Reshaping a minibinder against uracil phosphoribosyltransferase

The surface this binder covers on uracil phosphoribosyltransferase, an enzyme from Oscillospiraceae, combines an arginine-bearing helix, a patch of methionines and aromatic rings, and the exposed edge of a beta sheet. The 71-residue minibinder meets it with two helices and a pair of strands. All structures and binding effects here come from computation, and none is measured.

The target sequence: MSKNDVGENAVIIPILRAGMSMSNRLTKRLPKADVARISMRRNLHTLKPFVAWDEFEQIKEPESKRVFITDPALATAGSILKTLEHMKKYGFKDENVVIMAMFGCQSGIERIFKEHPEVKLFLVHMADGIREDGYLLPYNGDTGDRLYGVRENEYVI

The starting binder: QSLEEFVFETLSEYLIDLKEEIKGGEEEDEEFEELIRAFEEILKDYDIDDAKFKRVSDNFYILQFKPKKKQ

Modelled complex:
Amino acid sequence: MSKNDVGENAVIIPILRAGMSMSNRLTKRLPKADVARISMRRNLHTLKPFVAWDEFEQIKEPESKRVFITDPALATAGSILKTLEHMKKYGFKDENVVIMAMFGCQSGIERIFKEHPEVKLFLVHMADGIREDGYLLPYNGDTGDRLYGVRENEYVI
Amino acid sequence: QSLEEFVFETLSEYLIDLKEEIKGGEEEDEEFEELIRAFEEILKDYDIDDAKFKRVSDNFYILQFKPKKKQ
Repeated sequence: MSKNDVGENAVIIPILRAGMSMSNRLTKRLPKADVARISMRRNLHTLKPFVAWDEFEQIKEPESKRVFITDPALATAGSILKTLEHMKKYGFKDENVVIMAMFGCQSGIERIFKEHPEVKLFLVHMADGIREDGYLLPYNGDTGDRLYGVRENEYVI
Repeated sequence: QSLEEFVFETLSEYLIDLKEEIKGGEEEDEEFEELIRAFEEILKDYDIDDAKFKRVSDNFYILQFKPKKKQ
């Protein structure tokens, strides 16, 4: 049994508002973990994300914390990328970051790992693409074989 | 307990929560609800209980589902 339990010295960072329900499950499993929320908004004209507010200042020794980021839909990865960039300013380290997401797409995931190659990402489902408004396309209309975790040759990351 | 097992269990419980929220008709996340409904339709042909993470690369994991046998 390792001294380094998954929940030891952990911080949960839900990206509001969509990330809250996933983070609620984490807090039940990690009752001693600090929760540090970040509120991401999107400019309605440029569609670019910005940080409205965050709770990172209260986290002690961020460089040593294991971080769980919850964000159910990654799409273009703009919110995640802005969050990771913002976290670095506080001293959080990418190598200690675990991103938990429901949906993502290849282009967004490639952006994440290009800028932050040390983060870990756990994804439930790879979506087929992104709509012109930045919303994920559902895994629809094709055969069920795309749901086999997306064909291995399509996960080149 | 491994990180992969911990994350899988957490996400499994989260998926159950989402099914309950959708039954309640959440309006704020209408676009996300459409994604979830489409995903659940696709999952009708797959066994969620027999899913596991596949390691795609050193730091990237994706959940794989096993197809149900057809009737």

At the outset, the binder's first helix runs past target Arg25 and Arg29, its second helix covers target Met102 and Phe103, and its second strand pairs with the backbone of target Leu121 and Leu123. Each candidate adds mutations to the current lead, the best binder so far, and is compared with it. The starting design is the first lead.

With p.Glu13Phe + p.Phe32Ile + p.Glu34Asp + p.Phe53Glu, predicted binding is essentially unchanged, so the lead stays. Binder Glu13 forms salt bridges with target Arg25 and Arg29, whereas phenylalanine simply lies against them. Binder position 32 leaves target Pro72 and Phe103 for Ala18 as the pose shifts. A ring can stack on arginine, which may offset the lost charge pairing.

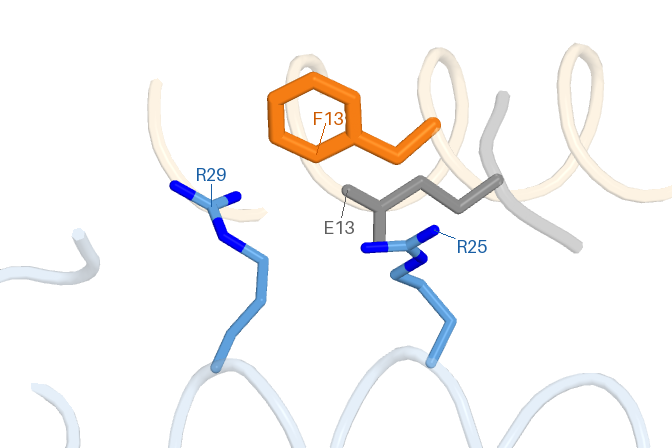
The site of p.Glu13Phe beside target Arg25 and Arg29, with the old side chain gray, the new one orange and target residues blue. In every panel, a dashed line is a polar contact in that particular model; the discussion ignores those that don't recur across predictions.

The candidate p.Val7Ile + p.Glu31Lys + p.Phe32Tyr + p.Leu63Ile is predicted to bind worse and is dropped. Binder Ile7 gains target Phe68, but Lys31 brings a positive charge close to target Arg131, and Tyr32 exchanges target Phe103 for Ala73. Charge repulsion and lost aromatic packing are both plausible costs, though neither is tested alone.

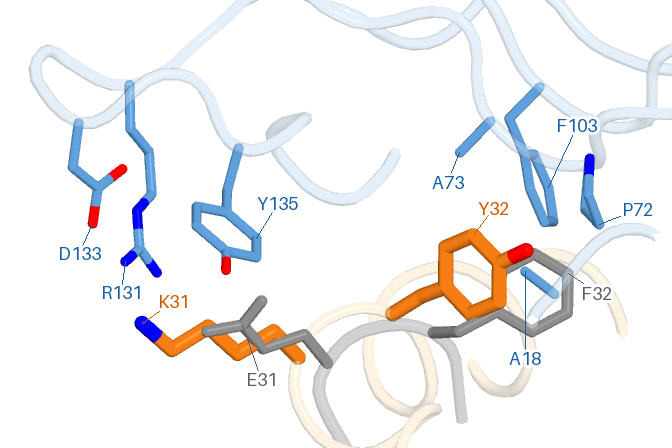
The p.Phe32Tyr and p.Glu31Lys sites, with target Pro72, Ala73, Phe103 and Arg131.

For p.Leu35Glu + p.Asn59Ala + p.Leu63Phe + p.Gln64Glu, predicted binding stays about level, and the lead holds. Alanine at binder position 59 gives up asparagine's hydrogen bonds to target Pro117 and Lys120. Binder Glu35 keeps only target Phe103, and Glu64 lets go of target Tyr148. The backbone pairing with target Leu121 and Leu123 survives, perhaps cushioning these losses.

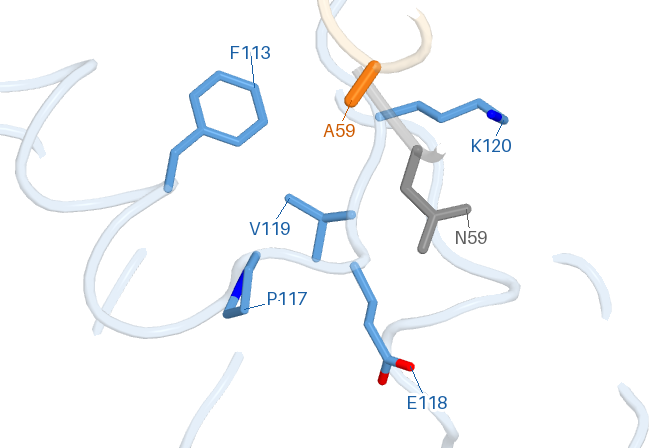
The p.Asn59Ala site, with target Phe113, Pro117, Val119 and Lys120.

With p.Thr10Val + p.Ile42Leu + p.Phe60Tyr + p.Tyr61Trp, the modelled interface improves, and this becomes the current lead. Binder Val10 lacks threonine's hydrogen bond to target Arg29 but offers a wholly nonpolar side chain to target Leu26 and Met100. Binder Trp61 spreads its larger ring over target Lys120 as well as Phe122. Binder Tyr60 keeps target Ile109 and Phe113 while losing Met126, and position 42 moves from target Tyr139 to His125. Better hydrophobic fit is a reasonable reading, but the pose also shifts and no single mutation can take the credit.

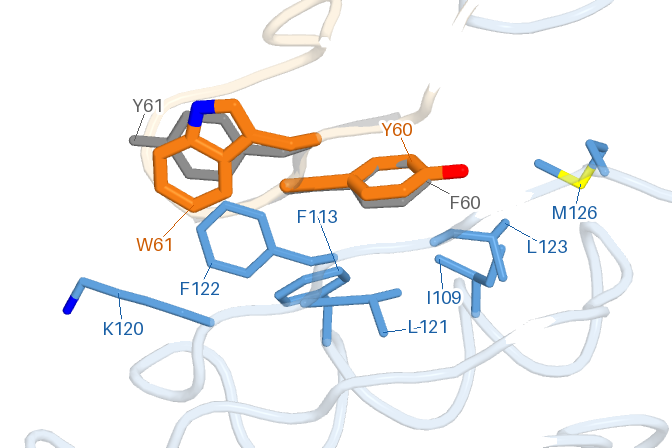
The p.Phe60Tyr and p.Tyr61Trp sites, with target Ile109, Phe113, Lys120 and Phe122.

Predicted binding is much the same after p.Glu31Asp + p.Asn59His + p.Trp61Tyr + p.Leu63Phe, which is not kept. Binder His59 hydrogen bonds to the backbone of target Glu118 and Val119, in place of asparagine's bond to Pro117. Restoring tyrosine at binder position 61 loses target Lys120 but retains Phe122 and the strand pairing, suggesting that either ring can serve.

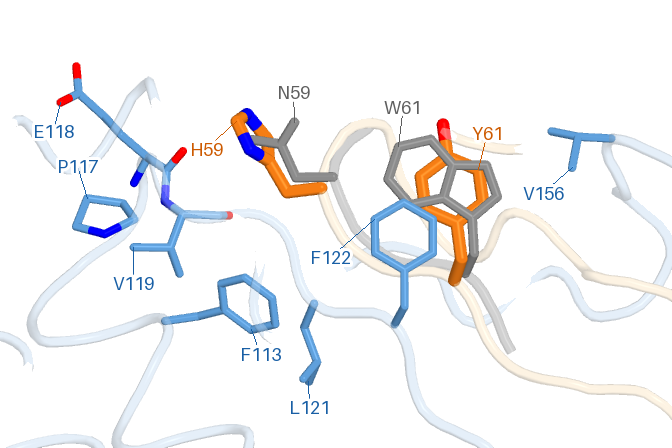
The p.Asn59His and p.Trp61Tyr sites, with target Glu118, Val119, Phe122 and Val156.

The pair p.Phe53Gly + p.Lys54Arg leaves predicted binding roughly unchanged, and the lead remains. Glycine removes the binder ring that rests on target Phe122 and forms a backbone hydrogen bond with target Val156. Binder Arg54 reaches target Glu154, where lysine has no lasting partner. In the shifted pose, binder Phe8 meets target Phe122 and may stand in for the missing ring.

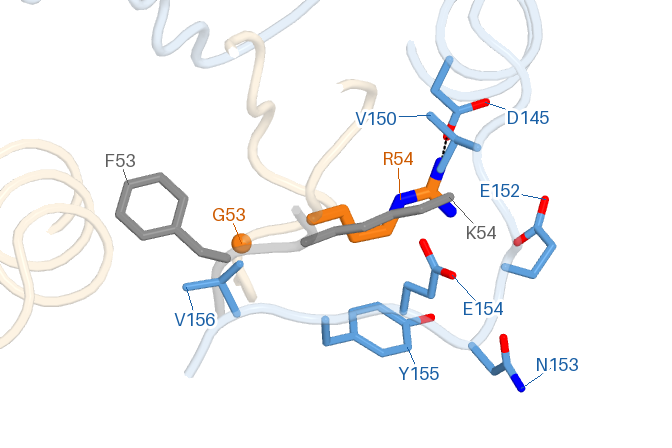
The p.Lys54Arg and p.Phe53Gly sites, with target Glu154, Tyr155 and Val156.

With p.Glu9Pro + p.Glu31Leu + p.Leu35Phe + p.Tyr46His, predicted binding is weaker, and the candidate is set aside. Binder Pro9 cannot make glutamate's salt bridge to target Arg29, and proline tends to disrupt helices, making it a likely suspect. Binder Phe35 loses target Pro72, while binder Leu18 slips off target Met102. Binder Leu31 and His46 find no stable partners.

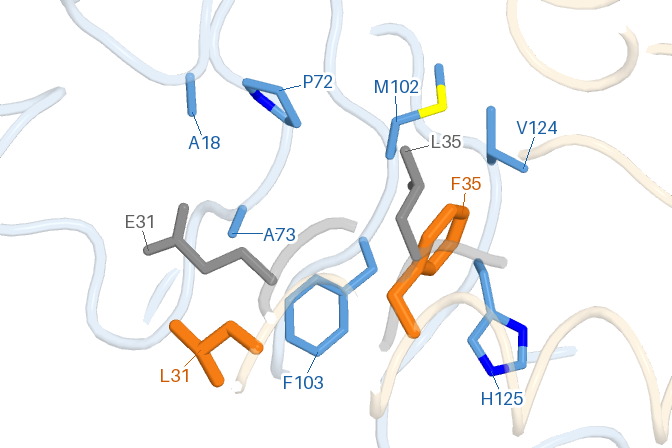
The p.Leu35Phe and p.Glu31Leu sites, with target Ala18, Pro72, Met102 and Phe103.

The modelled interface deteriorates sharply with p.Leu3Asn + p.Glu13Leu + p.Leu18Ile + p.Glu34Gln, so the lead stands. Binder Leu3 nestles among target Phe68, Val98, Lys120 and Phe122, and polar asparagine abandons them for a hydrogen bond to target Arg66. Binder Ile18 no longer holds target Met102, and Leu13 forfeits the salt bridges to target Arg25 and Arg29. The first helix probably suffers from loosening at several points together.

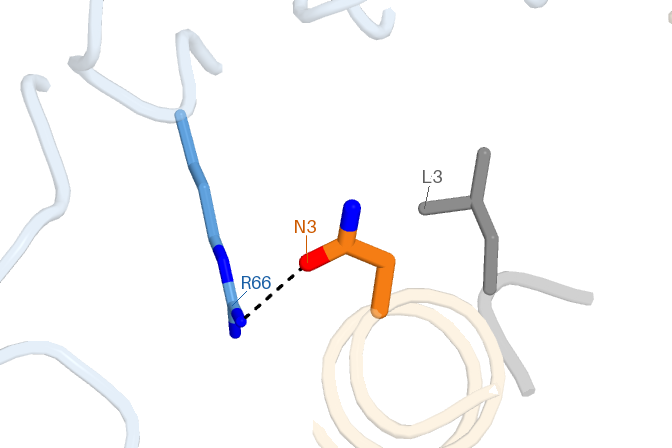
The p.Leu3Asn site near target Arg66, with the old binder laid onto the new pose.

After p.Glu41Ala + p.Lys54Val, predicted binding hardly moves, and neither mutation is kept. In the lead, neither binder residue engages the target consistently. Binder Ala41 only grazes target Tyr139 and Val54 finds no firm partner, so there seems to be little to gain or lose.

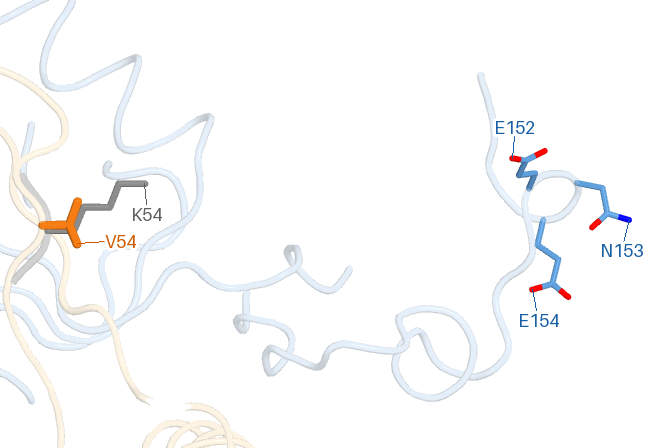
The p.Lys54Val site, with target Glu152, Asn153 and Glu154.

For p.Glu34Leu + p.Leu35Asn + p.Leu63Trp + p.Phe65Leu, predicted binding is reduced, and the lead stays. Binder Asn35 trades leucine's packing against target Pro72, Met102 and Phe103 for a hydrogen bond to target Tyr148. Binder Leu34 gains target Leu147, position 65 moves from target Val124 to His125, and Trp63 keeps the strand pairing. Leaving the hydrophobic patch may be the cost. Polarity alone is unlikely to explain it, since the earlier Glu35, which still touches target Phe103, is tolerated.

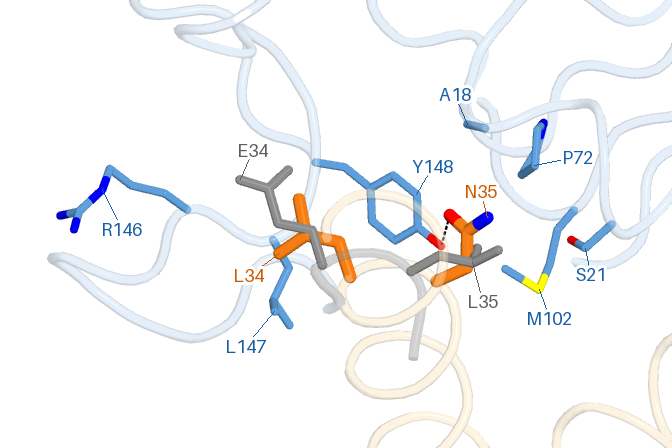
The p.Leu35Asn and p.Glu34Leu sites, with target Pro72, Met102, Leu147 and Tyr148.

The set p.Tyr14Val + p.Glu31Tyr + p.Leu35Ile + p.Leu42Met is predicted to bind about as well as the lead and does not replace it. The smaller binder Val14 loses target Ser21 and Met102 but keeps Met22 and adds Arg25. Binder Ile35 still covers target Pro72 and Phe103, and Met42 still meets target His125. These similar hydrophobic replacements may preserve enough of the fit.

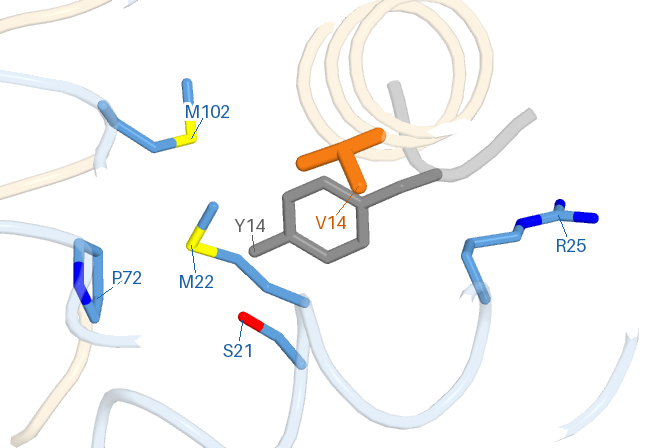
The p.Tyr14Val site, with target Ser21, Met22, Arg25 and Met102.

Predicted binding is far weaker with p.Leu3Phe + p.Leu18Gln + p.Tyr46Ile + p.Phe53Tyr, and the candidate is dropped. Binder Phe3 keeps target Phe68 and Val98 and reaches Arg66, but loses Lys120 and Phe122. Binder Gln18 leaves target Met102, and Tyr53 leaves target Phe122. Once again a large decline accompanies replacing binder Leu3 and Leu18. Leucine's shape may matter as well as its hydrophobicity, but the two positions change together both times, so their effects cannot be separated.

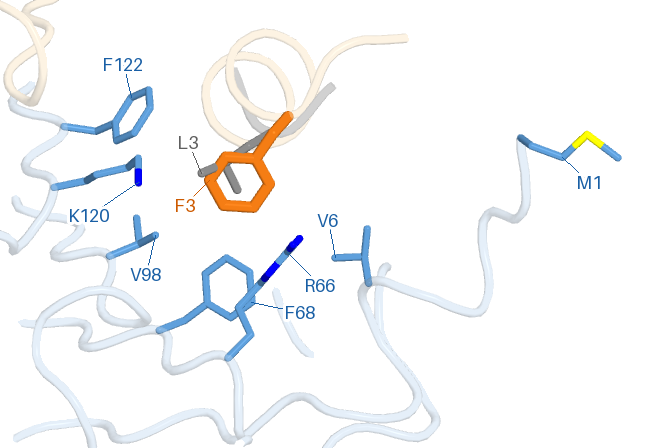
The p.Leu3Phe site, with target Arg66, Phe68, Val98, Lys120 and Phe122.

With p.Asp17Tyr + p.Phe65Tyr, predicted binding is improved, and both mutations pass into a new lead. Binder Tyr17 replaces a salt bridge to target Arg25 with packing against it, and binder Tyr14 joins in as the pose shifts. Arginine's flat, charged tip is a good partner for aromatic rings. At binder position 65, the added hydroxyl allows hydrogen bonds with target His125 and the backbone of Val124, where phenylalanine only packs against Val124. Either mutation could contribute.

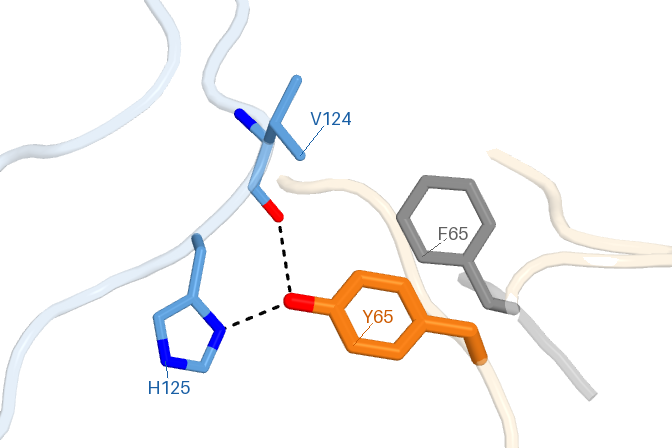
The p.Phe65Tyr site, with target Val124 and His125.

The candidate p.Ile62Met + p.Tyr65Leu shows no clear change in predicted binding, so the current lead is retained. Binder Met62 touches target Leu123 and Met126 just as isoleucine does. Binder Leu65 loses the tyrosine's hydrogen bonds, which suggests they are dispensable, although a new contact between binder Leu42 and target Phe103 may compensate.

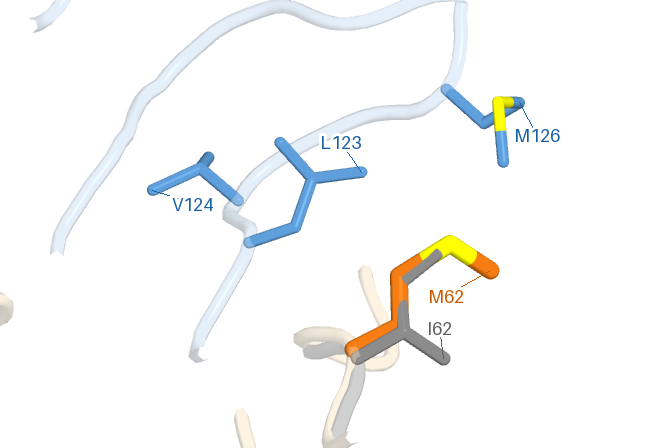
The p.Ile62Met site, with target Leu123, Val124 and Met126.

The modelled interface deteriorates with p.Phe6Leu + p.Glu31Gln + p.Tyr60Val + p.Tyr65Val, and the set is discarded. Binder Leu6 keeps the ring's partners, target Leu26, Arg29, Leu30 and Phe68. Binder Val60 loses target Ile109 and Leu123, Gln31 loses hydrogen bonds to the backbone of target Arg17 and Ala18, and Val65 drifts from target Val124 and His125. Binder Leu18 also leaves target Met102. Smaller side chains may fill the interface less well, though the cause is not isolated.

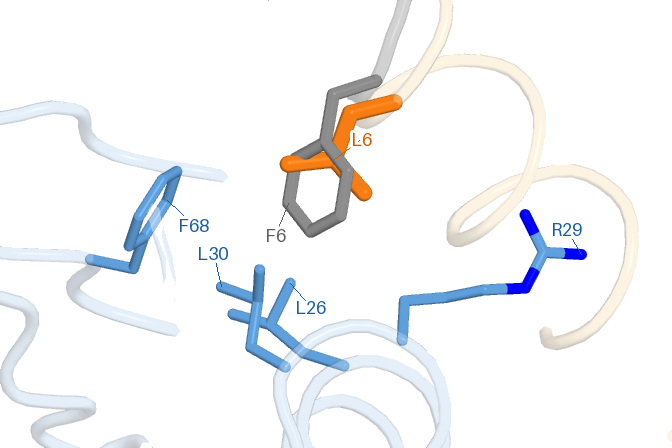
The p.Phe6Leu site, with target Leu26, Arg29, Leu30 and Phe68.

With p.Ala38Met + p.Asp45Lys, predicted binding is effectively unchanged, and the lead stays. Binder Met38 extends beyond target Phe103 to Leu136, while Lys45 gives up aspartate's hydrogen bond to target Asn140. The gain and the loss may cancel, or both may be minor.

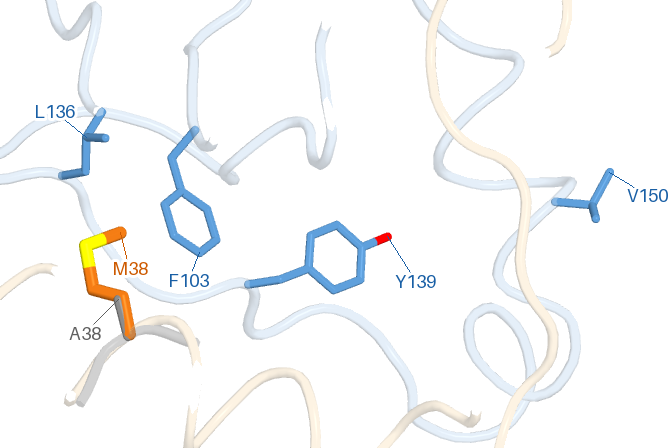
The p.Ala38Met site, with target Phe103, Leu136 and Tyr139.

The best design overall carries p.Thr10Val + p.Asp17Tyr + p.Ile42Leu + p.Phe60Tyr + p.Tyr61Trp + p.Phe65Tyr. It is predicted to bind far better than the start, and its interface is modelled with confidence.

Its sequence: QSLEEFVFEVLSEYLIYLKEEIKGGEEEDEEFEELIRAFEELLKDYDIDDAKFKRVSDNYWILQYKPKKKQ

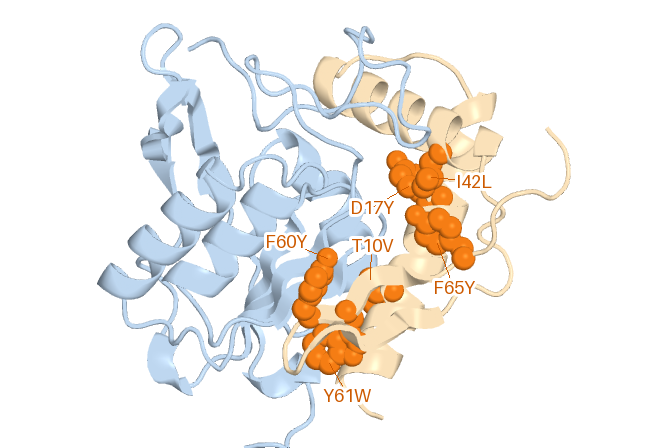
The final complex, with the target pale blue, the binder pale orange and side chains that differ from the start as orange spheres.

On this target, the predictions favor a first helix with a well-fitted hydrophobic face. Binder Leu3 sits by target Phe68, Val98 and Phe122, Val10 by target Leu26 and Met100, and Leu18 by target Met102. Along the same helix, they favor binder Tyr14 and Tyr17 against target Arg25, with Glu9 pairing with target Arg29. On the second helix, leucine or isoleucine at binder position 35 suits target Pro72 and Phe103. The second strand should keep its backbone pairing with target Leu121 and Leu123, with aromatic rings at binder position 60, facing target Ile109 and Phe113, and position 61, facing target Phe122. Binder positions 53, 54, 59 and 65 look more forgiving.

The predictions argue most strongly against replacing binder Leu3 and Leu18 together. They also disfavor candidates with proline in the first helix, lysine near target Arg131, a small residue at binder position 60, or a position 35 that leaves target Phe103. Because every mutation arrives with others, each of these preferences remains an inference.